# Sequence changes at the interface between a nanobody and TFB5

The target is TFB5, a subunit of general transcription and DNA repair factor IIH, from Protostomia.

Target sequence: MVYVLKGVLVECDPPMKQLLLKLNETKALGETFVLSDLDDSHLFIDSRFVKALQDKIDETMDKIHFPLEASNLESFN

Starting nanobody, numbered sequentially along the chain shown: DVQLVESGGGLVQPGGSLRLSCAASGDISNIVLMGWYRQAPGKQRELVATINGRGTTNYADSVKGRFTISRDNAKNTVYLQMNSLRPEDTAVYYCNAHKGLSRTILLEYWGQGTLVTVSS

Folding the sequences together gives this model.
């Protein structure tokens, strides 16, 4: 069975990624927003939470990057 | 179109071990993450373990130190080695894969599941 997950790829350093995962776990934005934990510098998040996340982490906003393509992800093949 | 086929489930006594396998076939290009989830009767499906394209693994706290996710060198197959099994590990175990299509679209694939029963 296949589902389409619509969201936004996020690139950030590992310390920032751990902060995002903590915000997700504690539902700091009201509910969970991480759709996939892809690698040590990438998450796929629910696009509805992008604005709220940026507002919550304004002092470190430059450390969160939204790549234009998914080509930085390493595949199994 | 990706197909995921689990195998290796069964009945085992507490303290025993099982190894689950998940074979991916079809258009497997751009799979960036594979993993295992489980669902016990009356509970929500929960993450057990993942492995990414670099081989980095993540585990749920409840299975750390007992379960190991791995993949073979030929790729397309992932394994879940389950040691020191407990009755609370009884569940249907599902293989999961994410395929990266774009910065805004992932495809999520699920297998049919394999039952693991841990009971005296």
């Amino acid at each position: 069975m296949v589902y389409v997950l619509k969201g936004v790829l996020v690139e950030c350093d590992p310390p920032m990624k751990q902060l995002l995962l903590k915000l997700n776990e504690t539902k700091a934005l009201g509910e969970t927003f991480v759709l996939s934990d892809l690698d040590d510098s990438h998450l796929f998040i629910d696009s509805r939470f992008v604005k709220a996340l940026q507002d919550k982490i304004d002092e470190t906003m430059d450390k969160i990057h939204f790549p234009l393509e998914a080509s930085n992800l390493e595949s199994f093949n | 179109d990706v197909q995921l086929v689990e195998s290796g489930g069964g009945l085992v006594q507490p303290g025993g071990s099982l190894r689950l396998s998940c074979a991916a076939s079809g258009d497997i290009s751009n799979i960036v993450l594979m993993g295992w989830y489980r669902q016990a009767p009356g509970k929500q499906r929960e993450l057990v373990a993942t492995i990414n394209g670099r081989g980095t693994t993540n585990y749920a706290d409840s299975v750390k130190g007992r379960f190991t996710i791995s993949r073979d060198n030929a790729k397309n197959t992932v394994y879940l080695q389950m040691n020191s099994l407990r009755p609370e590990d009884t569940a249907v175990y599902y293989c999961n894969a994410h395929k990266g299509l774009s910065r805004t679209i992932l495809l999520e694939y699920w297998g049919q599941g394999t039952l693991v029963t841990v009971s005296s």

Every structure and every effect on binding described here is computed, taken from how a structure prediction model scores the interface, and none is measured.

## The third loop at Gly7 and the first loop at Leu38

Here's what leucine in place of Thr104, in the binder's third CDR loop, does to this binder: it is predicted to lower affinity. In the starting design, which serves as the first reference, Thr104 forms a backbone-to-backbone hydrogen bond with the target's Gly7. With leucine there, the model settles on no pose it trusts, so the fate of that bond is unknown. The contacts alone do not explain the loss. The reference keeps Thr104.

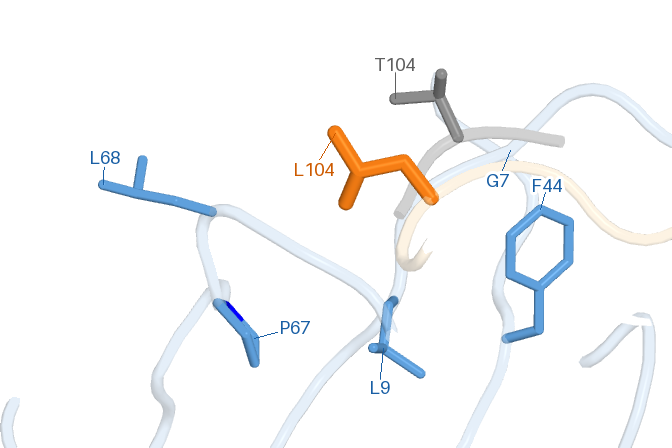
Leucine in place of the binder's Thr104 (old side chain gray, new one orange), laid onto the earlier pose near the target's Gly7, Leu9, Phe44, Pro67 and Leu68 (blue). These views use one predicted model apiece and draw its polar contacts as dashes; the text follows the consensus of the predictions, so the two can differ.

With the reference as the baseline, valine in place of Leu33 (first CDR loop) together with leucine in place of Gly100 (third CDR loop) is predicted to lower affinity for the target. In the reference, Leu33 packs against the target's Leu38, while Gly100 has no steady partner. The variant yields no reliable pose, so its new contacts cannot be read. Valine is smaller than leucine and may cover Leu38 less well, but the pair does not show which replacement is at fault. Neither is kept.

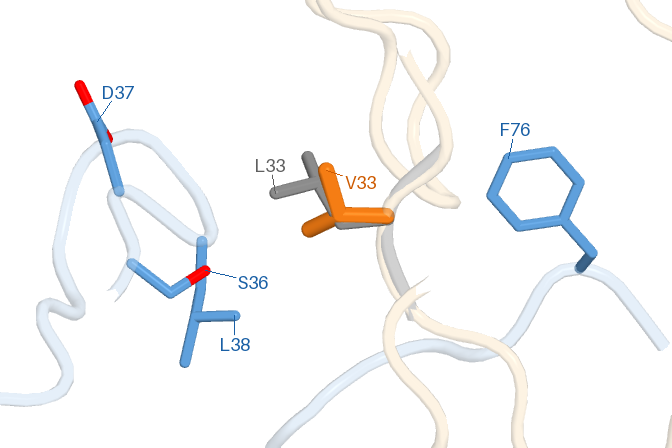
Valine in place of the binder's Leu33, laid onto the earlier pose, with the target's Ser36, Asp37, Leu38 and Phe76.

In terms of binding the target, methionine in place of Val32 (first CDR loop) together with valine in place of Leu106 (third CDR loop) presumably makes the binder superior to the reference. Val32 packs on the target's Leu73 and Ser75; Met32 turns instead to the target's Leu38 and Asp39. Val106 keeps what Leu106 had: a backbone-to-backbone hydrogen bond with the target's Leu5, and packing on Leu5 and Phe44. Nearby, the binder's Asn52 trades a hydrogen bond to the backbone of the target's Leu38 for one to Asp37, and Gly53 gains a backbone-to-backbone bond with Leu38. Arg54 moves from the target's Glu74 to Asp40, and Arg103 leaves Leu68. Methionine's longer side chain may help it reach Leu38, though the two replacements are not separated. Both carry forward, and this variant is the new reference.

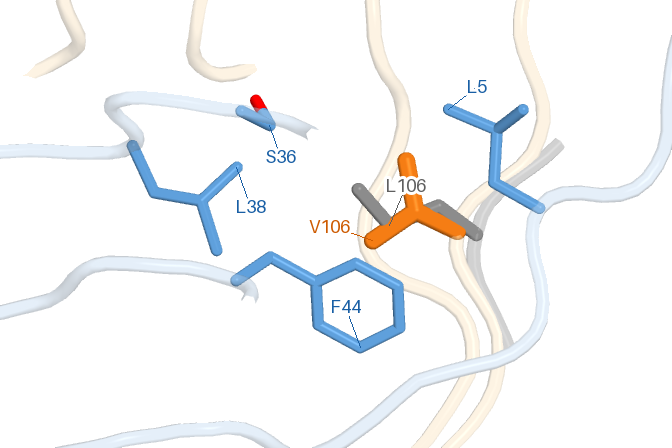
Valine in place of the binder's Leu106, with the target's Leu5, Ser36, Leu38 and Phe44.

## From Ser36 to the first strand and the acidic edge

Put simply, tyrosine in place of His98 together with valine in place of Ile105, both in the third CDR loop, is predicted to make this binder stick to the target less tightly. His98 hydrogen-bonds to the target's Ser36 and packs on it, while Ile105 only grazes Val4, Leu5 and Phe44. No dependable pose emerges for the variant. Tyrosine is larger than histidine and may crowd the spot at Ser36, but the effect cannot be assigned to either replacement. The reference stays as it was.

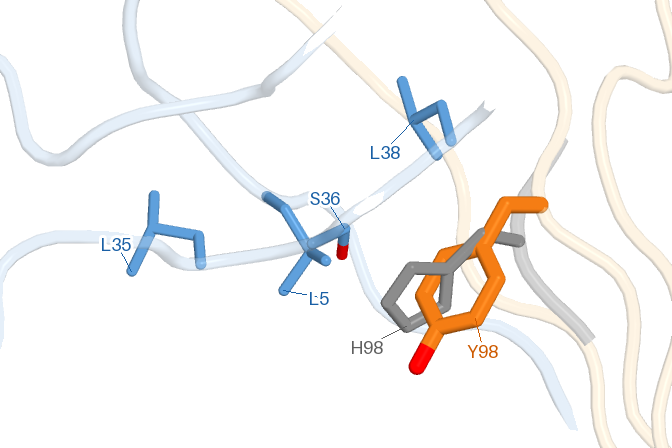
Tyrosine in place of the binder's His98, with the target's Leu5, Leu35, Ser36 and Leu38.

Here's what valine in place of Leu33, now on its own, does to this binder: it is predicted to lower affinity by a large margin. In the current reference, Leu33 makes only light contact with the target's Ser36, Asp37 and Leu38. With valine, the model again finds no pose it can stand behind. The shorter side chain may leave a gap in this setting, although the contacts lost look too slim to account for so large an effect. Leu33 remains.

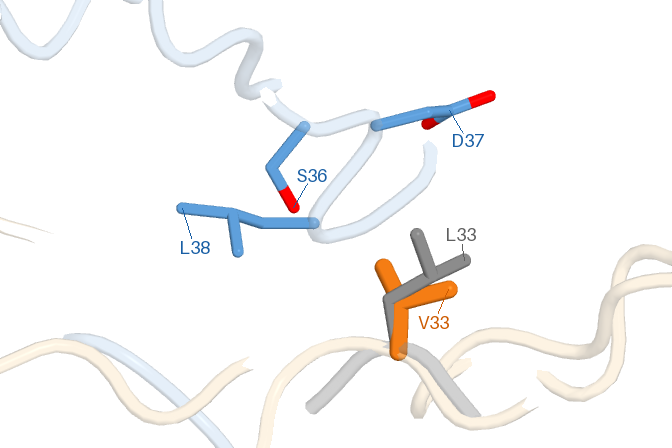
Valine in place of the binder's Leu33, laid onto the earlier pose, with the target's Ser36, Asp37 and Leu38.

With the reference as the baseline, isoleucine in place of Leu107, in the third CDR loop, is predicted to lower affinity for the target severely. Leu107 packs on the target's Val4, in the first strand. The variant's pose is too uncertain to show what isoleucine touches. The two side chains are equal in size and similarly greasy, so the difference probably lies in shape: isoleucine branches closer to the backbone. Leu107 is retained.

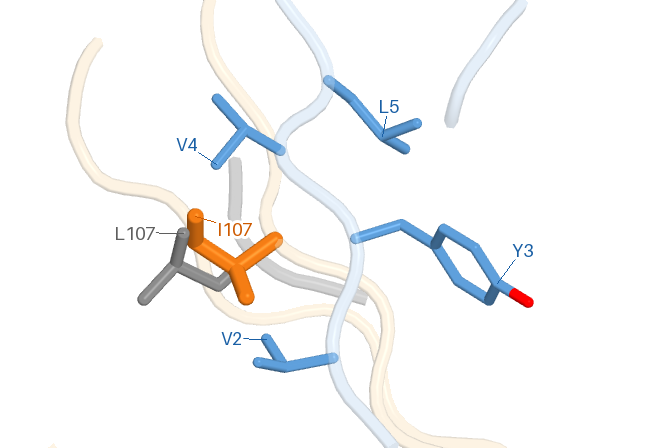
Isoleucine in place of the binder's Leu107, laid onto the earlier pose, with the target's Val2, Tyr3, Val4 and Leu5.

In terms of binding the target, glutamine in place of Arg54, in the second CDR loop, presumably makes the binder far inferior to the reference. Arg54 lies against two acidic target residues, Asp39 and Asp40. Glutamine is polar but uncharged, so the likely cost is the attraction between arginine's positive charge and this negative patch. The model offers no trustworthy pose for the variant, and Arg54 stays.

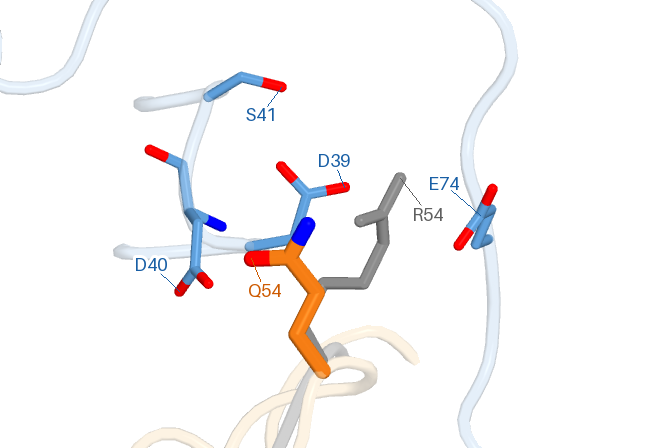
Glutamine in place of the binder's Arg54, laid onto the earlier pose, with the target's Asp39, Asp40, Ser41 and Glu74.

## The third loop along the first strand

Put simply, phenylalanine in place of Thr104 is predicted to make this binder stick to the target about as before. The backbone-to-backbone hydrogen bond with the target's Gly7 survives, and the new aromatic ring also packs on Val8. That extra greasy contact brings no predicted gain, and the contacts do not say why. The replacement is not adopted, so the reference still has Thr104.

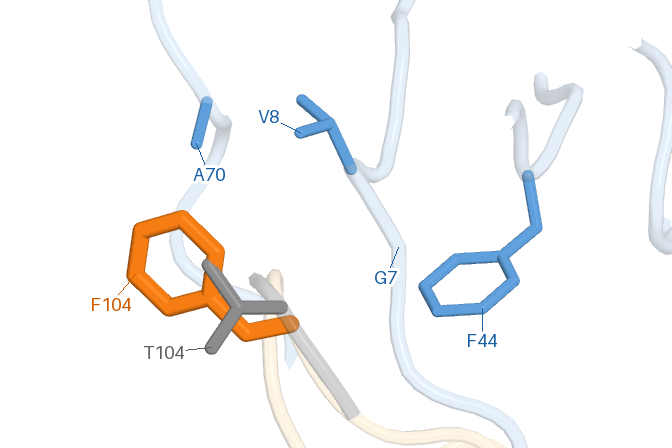
Phenylalanine in place of the binder's Thr104, with the target's Gly7, Val8, Phe44 and Ala70.

Here's what histidine in place of Ile28 (first CDR loop), tryptophan in place of Ile105 and tyrosine in place of Val106 (both third CDR loop) do together to this binder: they are predicted to lower affinity greatly. Ile28 has no steady partner in the reference, and Ile105 just brushes the target's Val4, Leu5 and Phe44. Val106 does more, bonding backbone to backbone with Leu5 and packing on Leu5 and Phe44. The variant's pose is unresolved. Two bulky aromatic side chains may be too large for this stretch, but the three replacements cannot be told apart. None is kept.

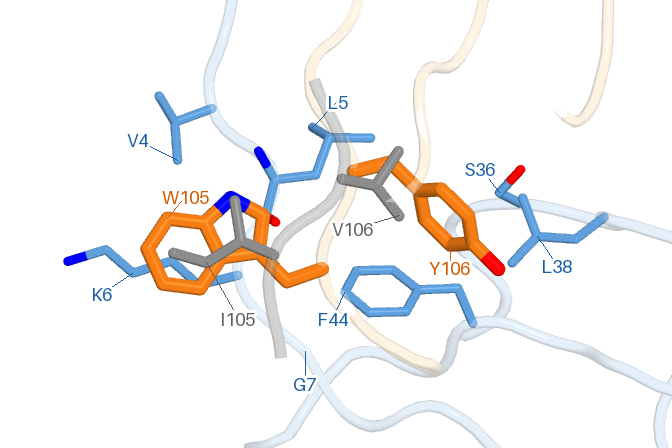
Tryptophan in place of the binder's Ile105 and tyrosine in place of its Val106, laid onto the earlier pose, with the target's Val4, Leu5, Lys6, Gly7, Ser36, Leu38 and Phe44.

With the reference as the baseline, tyrosine in place of Arg103 together with serine in place of Tyr109, both in the third CDR loop, is predicted to lower affinity for the target. Tyr103 keeps the backbone-to-backbone bond with the target's Leu9 and adds packing on Leu9, Leu68 and Glu69. Ser109 gives up Tyr109's packing on the target's Val2, leaving faint contact with Met1 and Val2. Elsewhere, the binder's Arg54 gains Glu74, Met32 loses Asp39, and Asn52 loses its bond to Asp37 and its packing on Leu38. Small, polar serine offers little to greasy Val2, which may outweigh the gains at position 103. The pair is set aside.

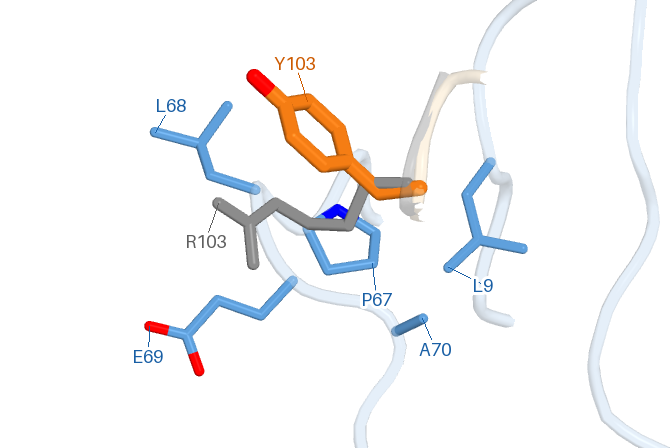
Tyrosine in place of the binder's Arg103, with the target's Leu9, Pro67, Leu68, Glu69 and Ala70.

In terms of binding the target, asparagine in place of Thr104 together with leucine in place of Ile105 presumably makes the binder inferior to the reference. Before the change, Thr104 holds its backbone bond with the target's Gly7, and Ile105 lightly touches Val4, Leu5 and Phe44. Afterward, the model cannot place the binder with confidence. The contacts give no clear reason, and neither replacement can be singled out. Thr104 and Ile105 both stay.

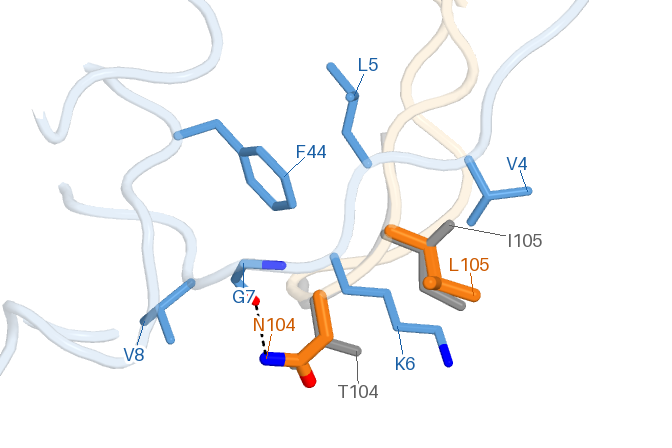
Asparagine in place of the binder's Thr104 and leucine in place of its Ile105, with the target's Val4, Leu5, Lys6, Gly7, Val8 and Phe44.

Put simply, phenylalanine in place of Met32 together with proline in place of Leu107 is predicted to make this binder stick to the target much less tightly. Met32 packs on the target's Leu38 and Asp39, and Leu107 on its Val4. Neither new side chain can be placed reliably. Proline stiffens the backbone and may disturb the third loop where it runs along the first strand, but phenylalanine's share is unknown. The reference is unchanged.

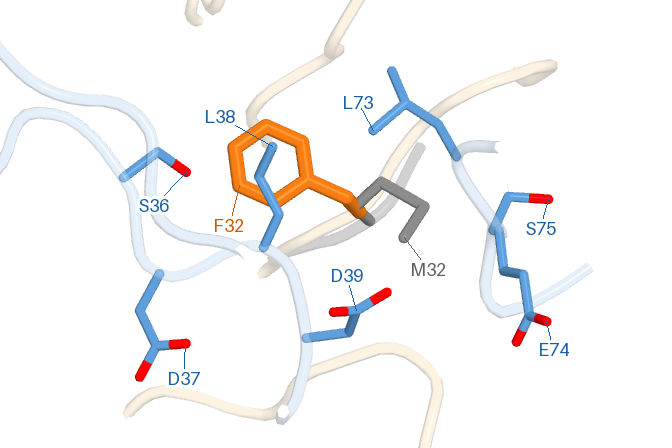
Phenylalanine in place of the binder's Met32, laid onto the earlier pose, with the target's Ser36, Asp37, Leu38, Asp39, Leu73, Glu74 and Ser75.

## The third loop near Leu73

Here's what leucine in place of Gly100, in the third CDR loop and this time alone, does to this binder: it is predicted to raise affinity by a large margin. Gly100 barely meets the target's Leu73, whereas Leu100 packs on Leu38, Ala70 and Leu73. Some contacts go: the binder's Met32 leaves Asp39, and Asn52 loses its bond to Asp37 and its packing on Leu38. The likely reason for the gain is that a greasy side chain now covers a greasy patch that glycine left open. Leu100 carries forward in the new reference.

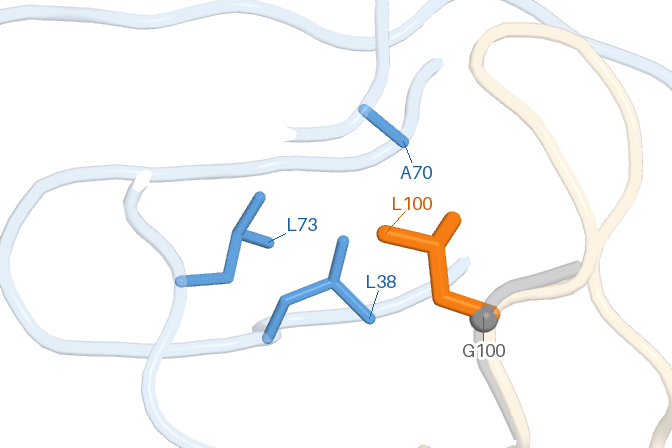
Leucine in place of the binder's Gly100, with the target's Leu38, Ala70 and Leu73.

With the reference as the baseline, leucine in place of Ile28, valine in place of Leu33 and lysine in place of Leu101 are together predicted to raise affinity for the target. Their own contacts do not explain it. Leu28 touches the target's Asn77 less than Ile28 did, Val33 no longer packs on Asp37, and position 101 has no steady partner before or after. Elsewhere, the binder's Met32 gains packing on Glu74 and Leu100 gains Leu9, while Arg54 loses a salt bridge with Asp40. Valine at position 33 fares badly alone in the earlier reference, which lacks Leu100, so its effect seems to depend on its surroundings. All three replacements are kept, giving a new reference.

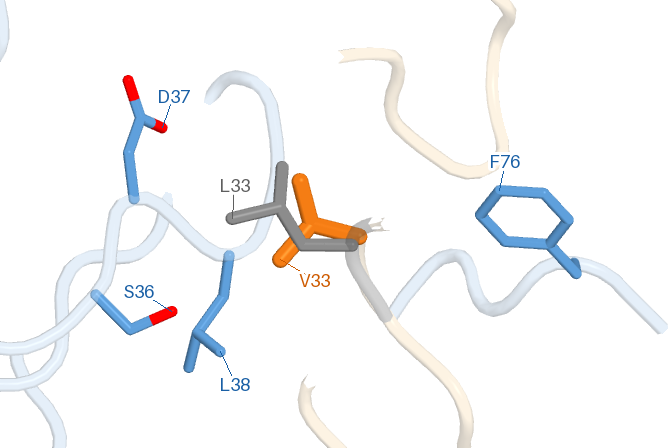
Valine in place of the binder's Leu33, with the target's Ser36, Asp37, Leu38 and Phe76.

## The first and second loops at the target's C-terminal end

In terms of binding the target, tryptophan in place of Ile31, glycine in place of Met32 and aspartate in place of Val33, all in the first CDR loop, presumably make the binder far inferior to the reference. Ile31 loses both its backbone-to-backbone bond with the target's Phe76 and its packing there. Gly32 keeps only a trace of Met32's packing on Leu38, Leu73, Glu74 and Ser75. The binder shifts on the target, and Arg54 loses its salt bridge with Glu74. Asp33 also brings a negative charge near the target's Asp37, a probable source of repulsion, though the three effects are not separated. The reference stands.

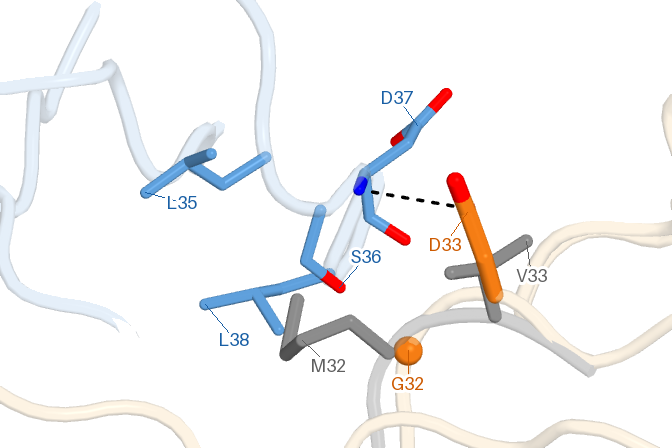
Glycine in place of the binder's Met32 and aspartate in place of its Val33, with the old binder laid onto the new pose, near the target's Leu35, Ser36, Asp37 and Leu38.

Put simply, phenylalanine in place of Leu28, methionine in place of Ile31 and isoleucine in place of Val33 are together predicted to make this binder stick to the target less tightly. Met31 drops both the backbone bond and the packing that Ile31 has with the target's Phe76. Phe28 loses the light touch on Asn77, and Ile33 changes little. The neighboring Met32 also lets go of Leu73, Glu74 and Ser75. The lost hold on Phe76 is a plausible cause, but not an isolated one. None of the three is retained.

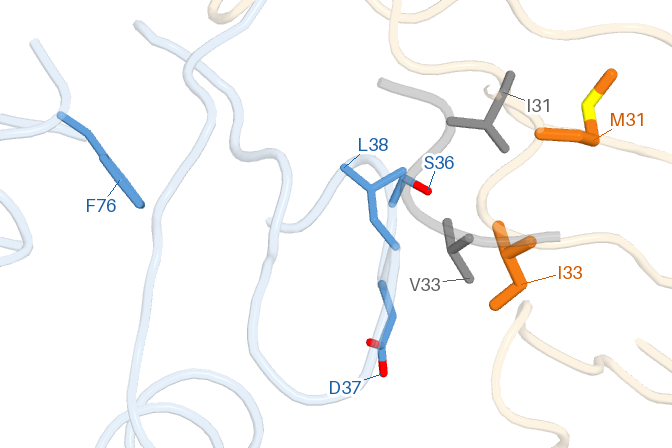
Isoleucine in place of the binder's Val33 and methionine in place of its Ile31, with the target's Ser36, Asp37, Leu38 and Phe76.

Here's what methionine in place of Val33 and proline in place of Gly53, in the second CDR loop, do together to this binder: they are predicted to lower affinity strongly. Yet Pro53 packs on the target's Glu74, Ser75 and Phe76, where Gly53 makes only slight contact, and Leu100 gains Ala70. Met33 still only skims Asp37, Leu38 and Phe76. The contacts therefore do not explain the loss; proline's rigidity may strain the loop. The reference keeps Val33 and Gly53.

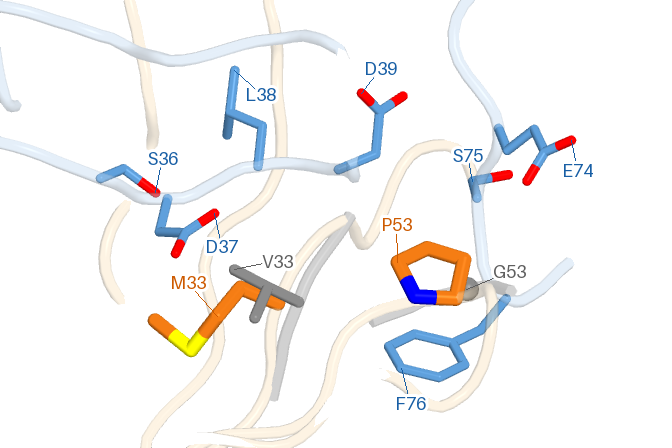
Proline in place of the binder's Gly53 and methionine in place of its Val33, with the target's Ser36, Asp37, Leu38, Asp39, Glu74, Ser75 and Phe76.

## The final complex

The best design overall is the reference with Leu28, Met32, Val33, Leu100, Lys101 and Val106. It is predicted to bind far better than the starting nanobody, and its modelled interface is confident.

Final nanobody: DVQLVESGGGLVQPGGSLRLSCAASGDLSNIMVMGWYRQAPGKQRELVATINGRGTTNYADSVKGRFTISRDNAKNTVYLQMNSLRPEDTAVYYCNAHKLKSRTIVLEYWGQGTLVTVSS

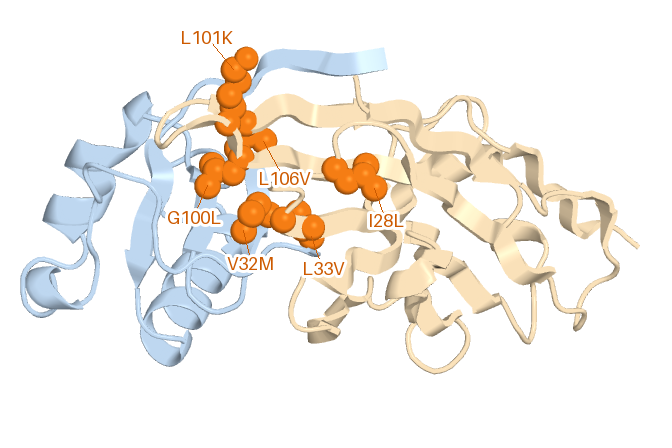
The whole final complex, with the target pale blue, the binder pale orange and the side chains that differ from the start shown as orange spheres.

## What this target wants from a binder

The predictions favor a third CDR loop that runs along the target's first strand, with backbone bonds from binder residues 103, 104, 106, 108 and 110 to Leu9, Gly7, Leu5, Tyr3 and Met1. Leucine suits position 107, against Val4, and even isoleucine costs a great deal there. Compact, greasy valine serves at position 106. Threonine is the safe choice at 104: phenylalanine matches it, leucine alone does worse, and asparagine fails only as part of a pair.

The clearest single gain is a greasy side chain at position 100, where leucine covers the patch around Leu73. Position 54 wants a positive charge facing Asp39, Asp40 and Glu74. Isoleucine at 31 holds Phe76, and methionine at 32 reaches Leu38 and Leu73, though the evidence at both comes from combined replacements. Valine at 33 is favored only alongside the later changes.

Best avoided are the loss of charge at 54 and, more tentatively, a negative charge at 33, proline at 53 or 107, and bulky aromatics at 105 and 106. Added contacts alone are a poor guide, since some variants gain them and are still predicted to bind less well.